Side-chain requirements for a minibinder against a PASTA domain-containing protein

An isoleucine with its side chain exposed on a β-strand marks this site on a PASTA domain-containing protein from Nocardiaceae. The strand offers backbone hydrogen bonds to a partner, and a nearby helix presents a valine and a phenylalanine. Every structure and binding outcome described here is computed, and none is measured.

Target sequence: MAGVVVAGAVSFGAAGVAQAGELIRVPNVTGMSVFGATERLSEAGFDNVIASSPDATGLVAGTTPRAGTLADEDTTVILLVPSD

Starting 94-residue binder: PRHHHRRRVLMVVEGPSDADPRRFIAENLDKISRFQRVLAGADSLAENRRAARDFAASFGSEAELISVRRPSPDLVVIRVRISPFDLTVDSMAN

The predicted pose of the binder on its target:
């Protein structure tokens, strides 16, 4: 977080850890197709997406983590695609 | 970020409601996440297909690999169908 930034002498932890563990807000992809949601999530930095769907034509009703959640960039985002 | 050179992975888990694809994903999320990282790092469709076959086989008859596609150079799409057959195996009355 910005509150822990140390100006000047950063030694071991700041250089490596700050780059590896950045949190990203999950974008709102409700109403998009599964492919469209996957693209939007990738643009935000989430490259691993799962959809549970009876078919690929359903529209996304939500995500886990939910939109606006701060999550690790390595987080797998699950698309909620109802049959309706 | 520097790791965006890796490919995007979309996994679609399909199945009838009694196989419960949402529960399957939740119960196996760690295994699925590791598999998606393997897919993102693979350089070819052949490597993607091999990894996907091994992944689906690790679930025995519960999961079947349906397809592996690369609709664009930076996206891999995997479709897996799950079956309730293994979920009912503990019913020894039959």
């Amino acid at each position: 977080m910005a509150g822990v930034v140390v100006a000047g002498a950063v030694s071991f932890g700041a250089a490596g850890v700050a780059q590896a563990g950045e949190l990203i807000r999950v974008p709102n992809v409700t109403g998009m197709s599964v492919f469209g949601a996957t693209e939007r999530l990738s643009e935000a930095g989430f490259d691993n997406v799962i959809a549970s769907s009876p078919d690929a034509t359903g529209l996304v009703a939500g995500t886990t983590p939910r939109a606006g959640t701060l999550a690790d960039e390595d987080t797998t985002v699950i698309l909620l695609v109802p049959s309706d | 970020p520097r790791h965006h050179h890796r490919r995007r992975v979309l996994m679609v888990v399909e199945g009838p409601s009694d196989a419960d694809p949402r529960r399957f994903i939740a119960e196996n999320l760690d295994k699925i996440s590791r598999f998606q990282r393997v897919l993102a790092g693979a350089d070819s469709l052949a490597e993607n297909r091999r990894a996907a076959r091994d992944f689906a086989a690790s679930f025995g008859s519960e999961a079947e690999l349906i397809s592996v596609r690369r609709p664009s150079p930076d996206l891999v799409v995997i479709r897996v169908r799950i079956s309730p057959f293994d979920l009912t195996v503990d019913s020894m009355a039959n």

The binder's first strand initially pairs with the target, its Val9, Met11 and Val13 hydrogen-bonding to the backbone between target Asp47 and Ser53. The binder's first helix covers that isoleucine, target Ile50. All mutations are in the binder, and each round is compared with the working design, the best so far.

Round 1 introduces p.His4Arg/p.Leu29Arg/p.Leu75Asp, and predicted binding is reduced. Binder Leu29 previously grazes target Ile50 and Thr76, Leu75 grazes target Thr38, and His4 has no stable partner. The variant cannot be placed reliably. Charging two leucines may disrupt hydrophobic packing, although no mutation is tested alone.

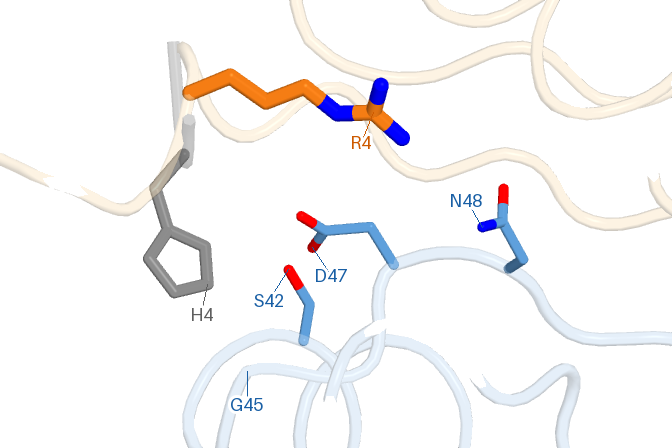
p.His4Arg, overlaid on the earlier pose near target Ser42, Asp47 and Asn48, with the old side chain gray, the new one orange and target residues blue. Throughout, dashed lines are the polar contacts of just the one model drawn; the text follows the consensus of the predictions, so the two can differ.

In round 2, p.Met11Trp/p.Val13His is predicted to be strongly deleterious. Both original residues pair with the target backbone, around Ala51, and no dependable complex emerges without them. Bulky rings may keep the strands from closing together.

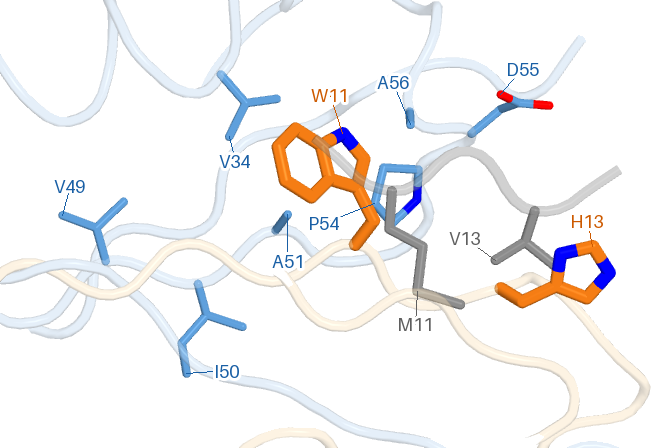
p.Met11Trp/p.Val13His beside target Val49, Ile50, Ala51 and Pro54.

Round 3 tests p.Gln36Leu/p.Asn94Gln, which comes out ahead in the prediction and becomes the working design. In the binder's first helix, Gln36 rests on target Asn48 and hydrogen-bonds to the backbone of target Val49. Leucine gives up that bond but reaches both Asn48 and Ile50. Since binder residue 94 makes no lasting contact in either form, added hydrophobic cover is the likelier explanation.

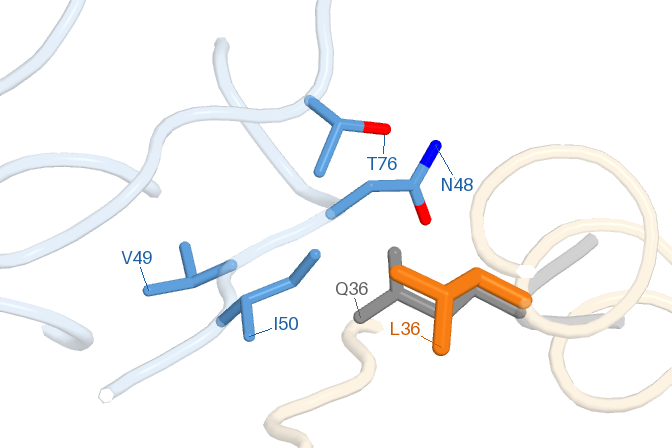
p.Gln36Leu with target Asn48, Val49, Ile50 and Thr76.

With p.Val12Ile in round 4, computed binding goes up sharply, and the mutation is kept. On the pairing strand, valine only brushes target Ala51, whereas isoleucine also skims target Phe35 and Ser53. Binder Arg8 meanwhile trades target Asp47 for Thr38. The extra methyl group may fill a gap while preserving the β-branching that suits strands, though such light contacts hardly explain so large a gain.

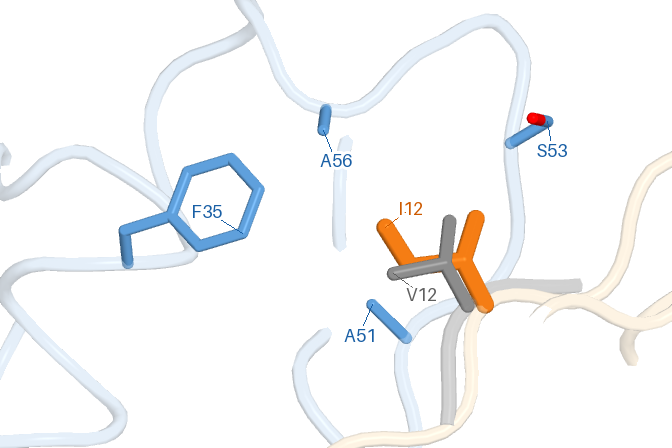
p.Val12Ile among target Phe35, Ala51, Ser53 and Ala56.

Round 5 brings p.Asp18Ser/p.Asp90Arg, predicted to be neutral and not retained. On the binder's fourth strand, Arg90 lies against target Phe35, which aspartate only grazes, while binder residue 18 has no stable partner either way. Arginine suits an aromatic face, but the pair yields no net advantage.

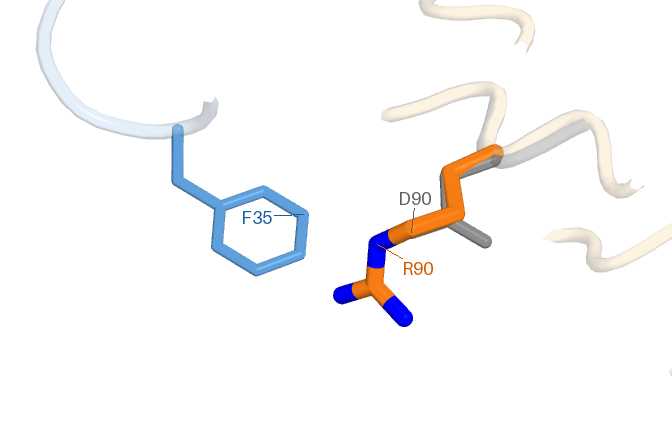
p.Asp90Arg next to target Phe35.

Predicted binding is essentially unchanged by p.Ser58Ala in round 6, so the working design stands. Neither side chain, in the binder's second helix, engages the target, and the loss of a contact between binder Ile25 and target Ser52 has no evident cost.

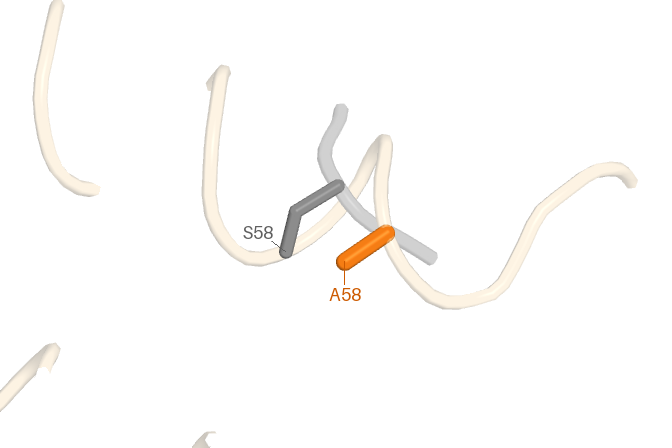
p.Ser58Ala, with no target residue near enough to show.

In round 7, p.Val13Leu is predicted to be very harmful. Binder Val13 makes backbone hydrogen bonds with target Ala51 and Ser53. Leucine keeps the Ala51 pairing and gains contact with target Ile50, but loses Ser53, and binder Leu29 leaves target Ile78. A longer side chain, without valine's β-branch, may push the end of the strand out of place.

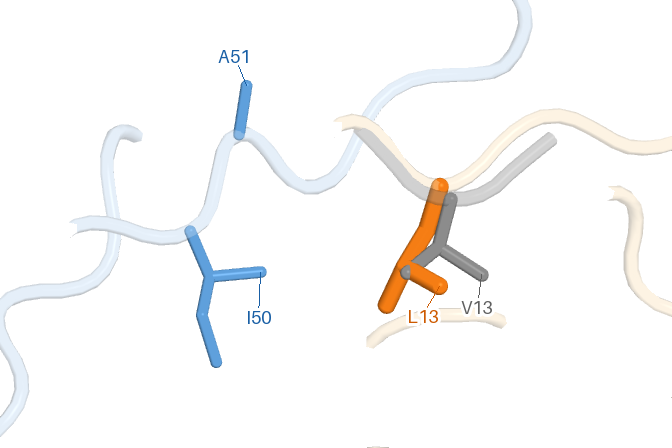
p.Val13Leu beside target Ile50 and Ala51.

Round 8 combines p.Leu10Val/p.Glu14Ser/p.Ile25Val and falls far behind in the prediction. Binder Leu10 reaches target Val34, Phe35 and Val49, whereas valine meets only Thr38. Binder Val25 holds target Ile50 and Ile78 but loses Ser52, and Ser14 settles against target Pro54. Shortening hydrophobic side chains on both sides of the paired strands plausibly leaves the interface underfilled.

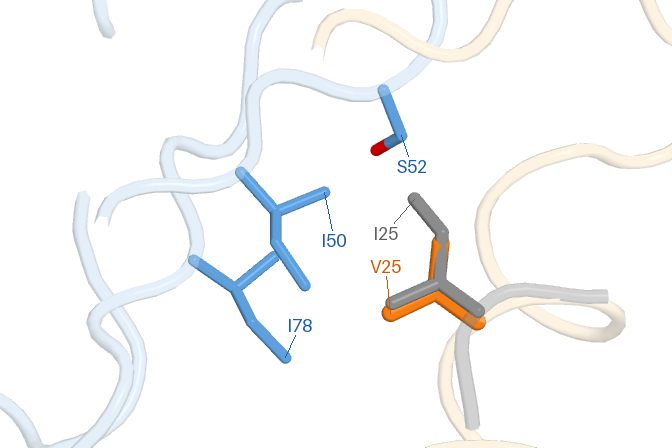
p.Ile25Val with target Ile50, Ser52 and Ile78.

Computed binding goes down in round 9, with p.Asp18Ser/p.Leu87Val. Neither position contacts the target consistently, before or after. Elsewhere, binder Leu75 and Val77 gain target Phe35, and binder Arg8 loses target Thr38. These shifts do not readily explain the result, and an effect on the binder's own packing is possible.

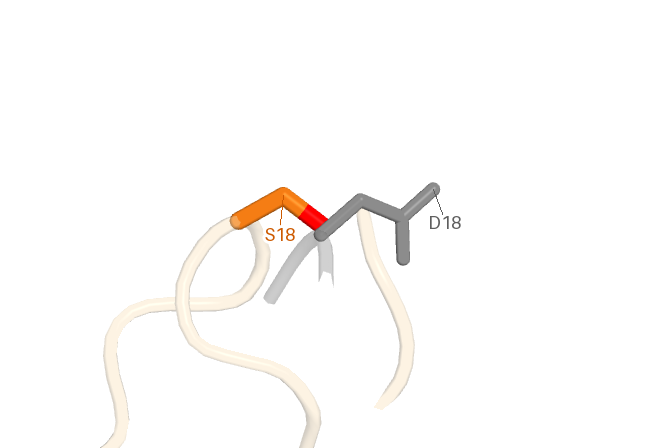
p.Asp18Ser, with no target residue in drawing range.

Round 10 applies p.Val9Phe/p.Ile12Arg, and predicted binding is greatly reduced. Binder Val9 pairs with the backbone of target Asp47 and Val49, and Ile12 sits near target Phe35 and Ala51. The variant's placement is uncertain. An aromatic ring and a long charged side chain could each crowd this strand.

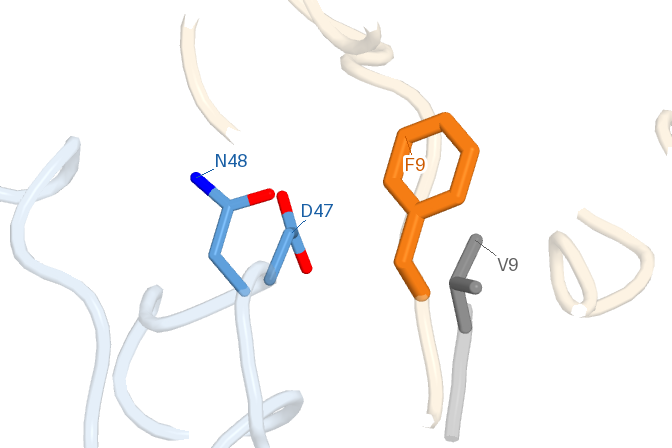
p.Val9Phe near target Asp47 and Asn48.

The set in round 11, p.Arg8Met/p.Glu14Asp/p.Arg22Phe, is predicted to be highly deleterious. Binder Arg8 lies along target Thr38, Glu39 and Ser42, while Glu14 and Arg22 lightly touch the target loop from Ser52 to Pro54. No trustworthy binding mode remains. Removing positive charge from an acidic neighborhood is one possible cause.

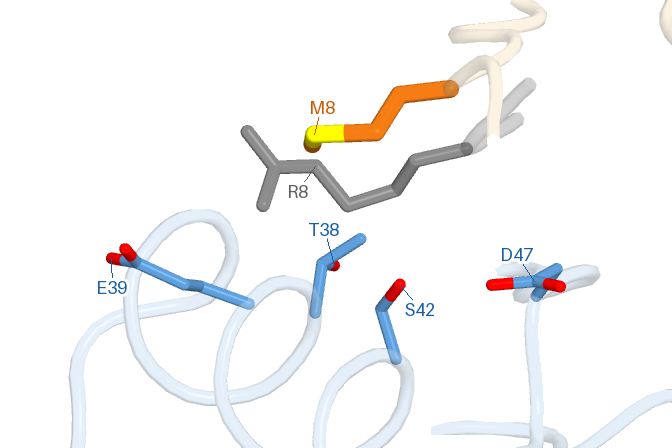
p.Arg8Met, overlaid on the earlier pose by target Thr38, Glu39, Ser42 and Asp47.

In round 12, p.Leu10Val/p.Met11Ile lowers computed binding steeply. The pair replaces the leucine that reaches target Val34, Phe35 and Val49 and the flexible methionine that lies on target Ile50, and the complex is no longer modelled convincingly. Shorter, β-branched side chains may fit these surfaces poorly.

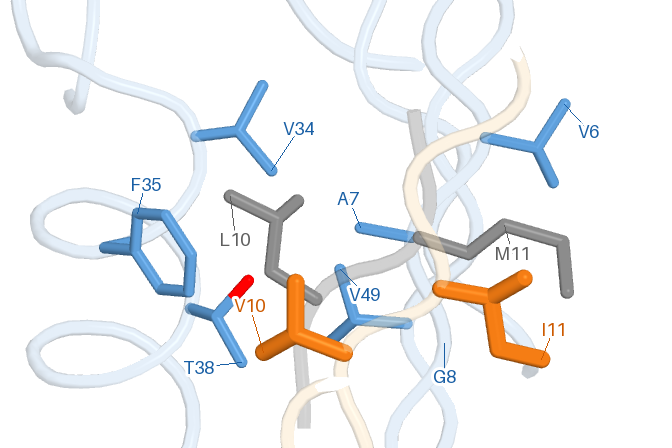
p.Leu10Val/p.Met11Ile with target Val34, Phe35, Thr38 and Val49.

Round 13 makes p.Leu10Ile/p.Glu14His/p.Leu36Ile, predicted to be very harmful. Like valine, binder Ile10 meets target Thr38 instead of the hydrophobic cluster, suggesting that shape matters as well as volume. Binder His14 only skims target Ser53, Ile36 rests on target Asn48 and Ile50, and binder Ser33 loses its hydrogen bond to target Thr76.

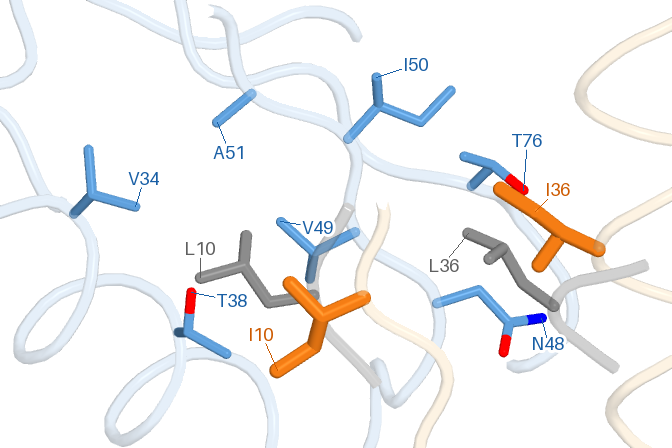
p.Leu10Ile/p.Leu36Ile among target Val34, Thr38, Asn48 and Ile50.

With p.Pro21Thr/p.Ile32Met/p.Asp90Arg in round 14, predicted binding is improved, and all three are carried forward. Binder Thr21 and Met32 keep their predecessors' contacts with target Ser52 and Ile50, respectively, and Arg90 again leans on target Phe35. The unmutated binder Asp18 now hydrogen-bonds to the side chain and backbone of target Ser83. Replacing proline may let the start of the helix adjust, but the credit cannot be divided.

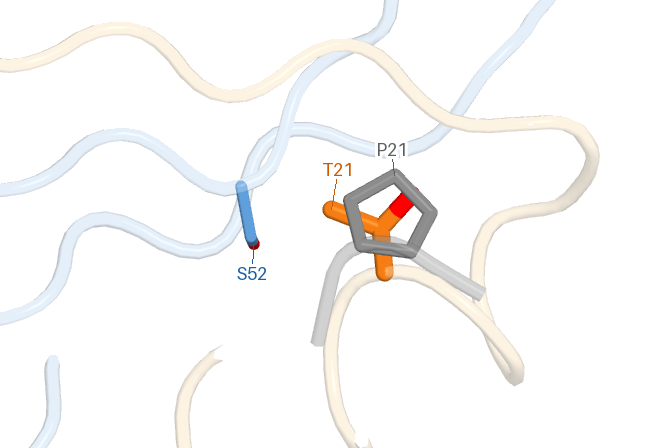
p.Pro21Thr next to target Ser52.

Round 15 tests p.Leu36Ile alone, which is predicted to be harmless but offers no gain and is not kept. Both isomers cover target Asn48 and Ile50. This tolerance suggests that the loss in round 13 arises at binder position 10 or 14.

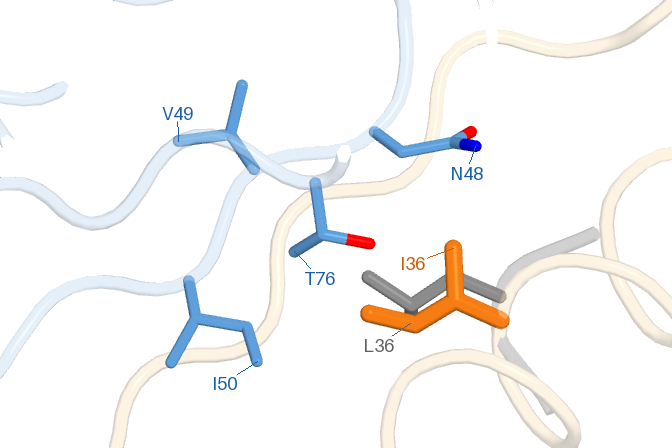
p.Leu36Ile with target Asn48, Val49, Ile50 and Thr76.

In round 16, p.Arg7Gln/p.Ile25Gly comes out far behind in the prediction. Binder Ile25 spans target Ile50, Ser52 and Ile78, while glycine scarcely reaches Ile78. Binder Gln7 also loses arginine's light contact with target Asp47. Glycine probably leaves a cavity and may loosen the helix.

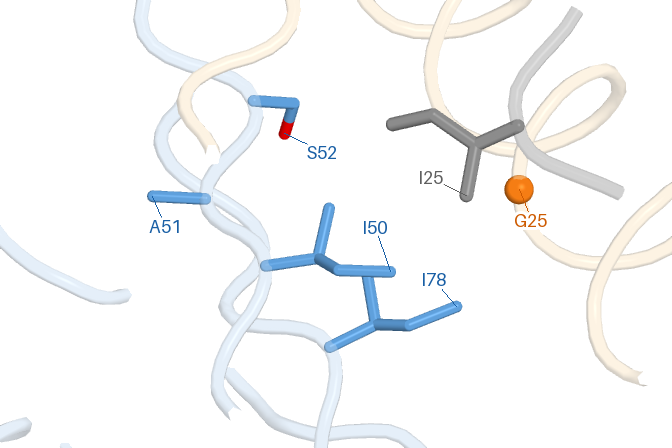
p.Ile25Gly beside target Ile50, Ser52 and Ile78.

Round 17 introduces p.Arg6Tyr/p.Ile25Trp/p.Leu29Asn, and computed binding drops heavily. The mutations remove binder Arg6's salt bridge with target Asp47 and replace the aliphatic pair covering target Ile78, leaving no credible docked structure. Tryptophan may be too large here and asparagine too polar, though their effects are not separated.

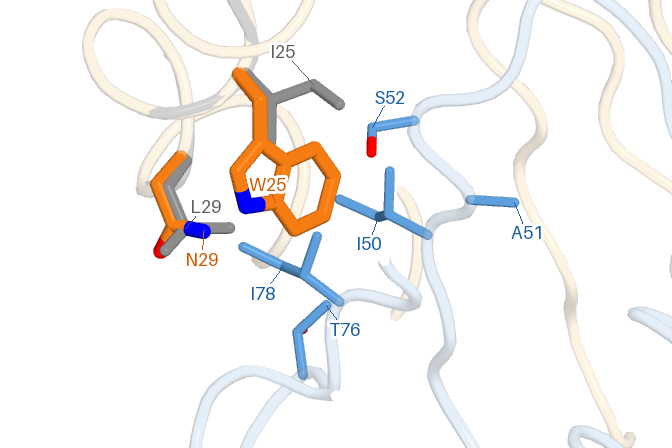
p.Ile25Trp/p.Leu29Asn, overlaid on the earlier pose near target Ile50, Thr76 and Ile78.

The best design overall comes from round 14 and carries p.Val12Ile/p.Pro21Thr/p.Ile32Met/p.Gln36Leu/p.Asp90Arg/p.Asn94Gln. Its interface is modelled with confidence, and its predicted binding is far better than at the start.

Final sequence: PRHHHRRRVLMIVEGPSDADTRRFIAENLDKMSRFLRVLAGADSLAENRRAARDFAASFGSEAELISVRRPSPDLVVIRVRISPFDLTVRSMAQ

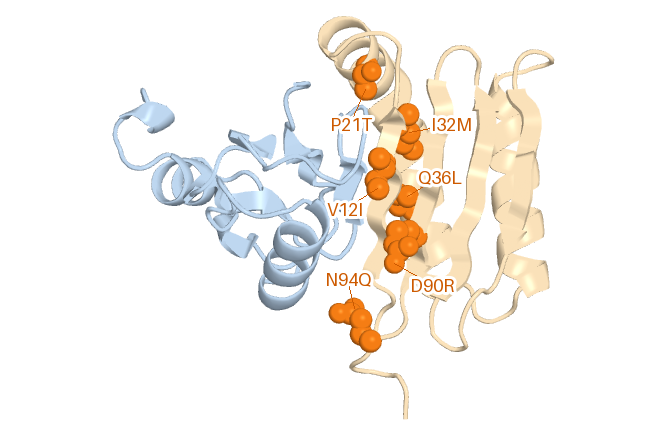
The final complex, with the target pale blue, the binder pale orange and side chains that differ from the start as orange spheres.

The predictions favor a binder that pairs with the target's edge strand and packs hydrophobic side chains on both sides of it. Binder Val9, Met11 and Val13 supply the backbone pairing, with isoleucine preferred to valine at position 12 and Leu10 reaching target Val34, Phe35 and Val49. Over target Ile50 and Ile78, the favored helix presents Ile25, Leu29, Met32 and either leucine or isoleucine at 36. At the rim, the best model places binder Arg6 by target Asp47, Arg8 by target Glu39, Arg90 on target Phe35 and Asp18 by target Ser83.

The predictions argue most directly against leucine at binder position 13. From combined mutations, they also disfavor aromatic residues at 9, 11 and 13, arginine at 12, β-branched residues at 10, a smaller or much larger residue at 25, and polar residues at 29.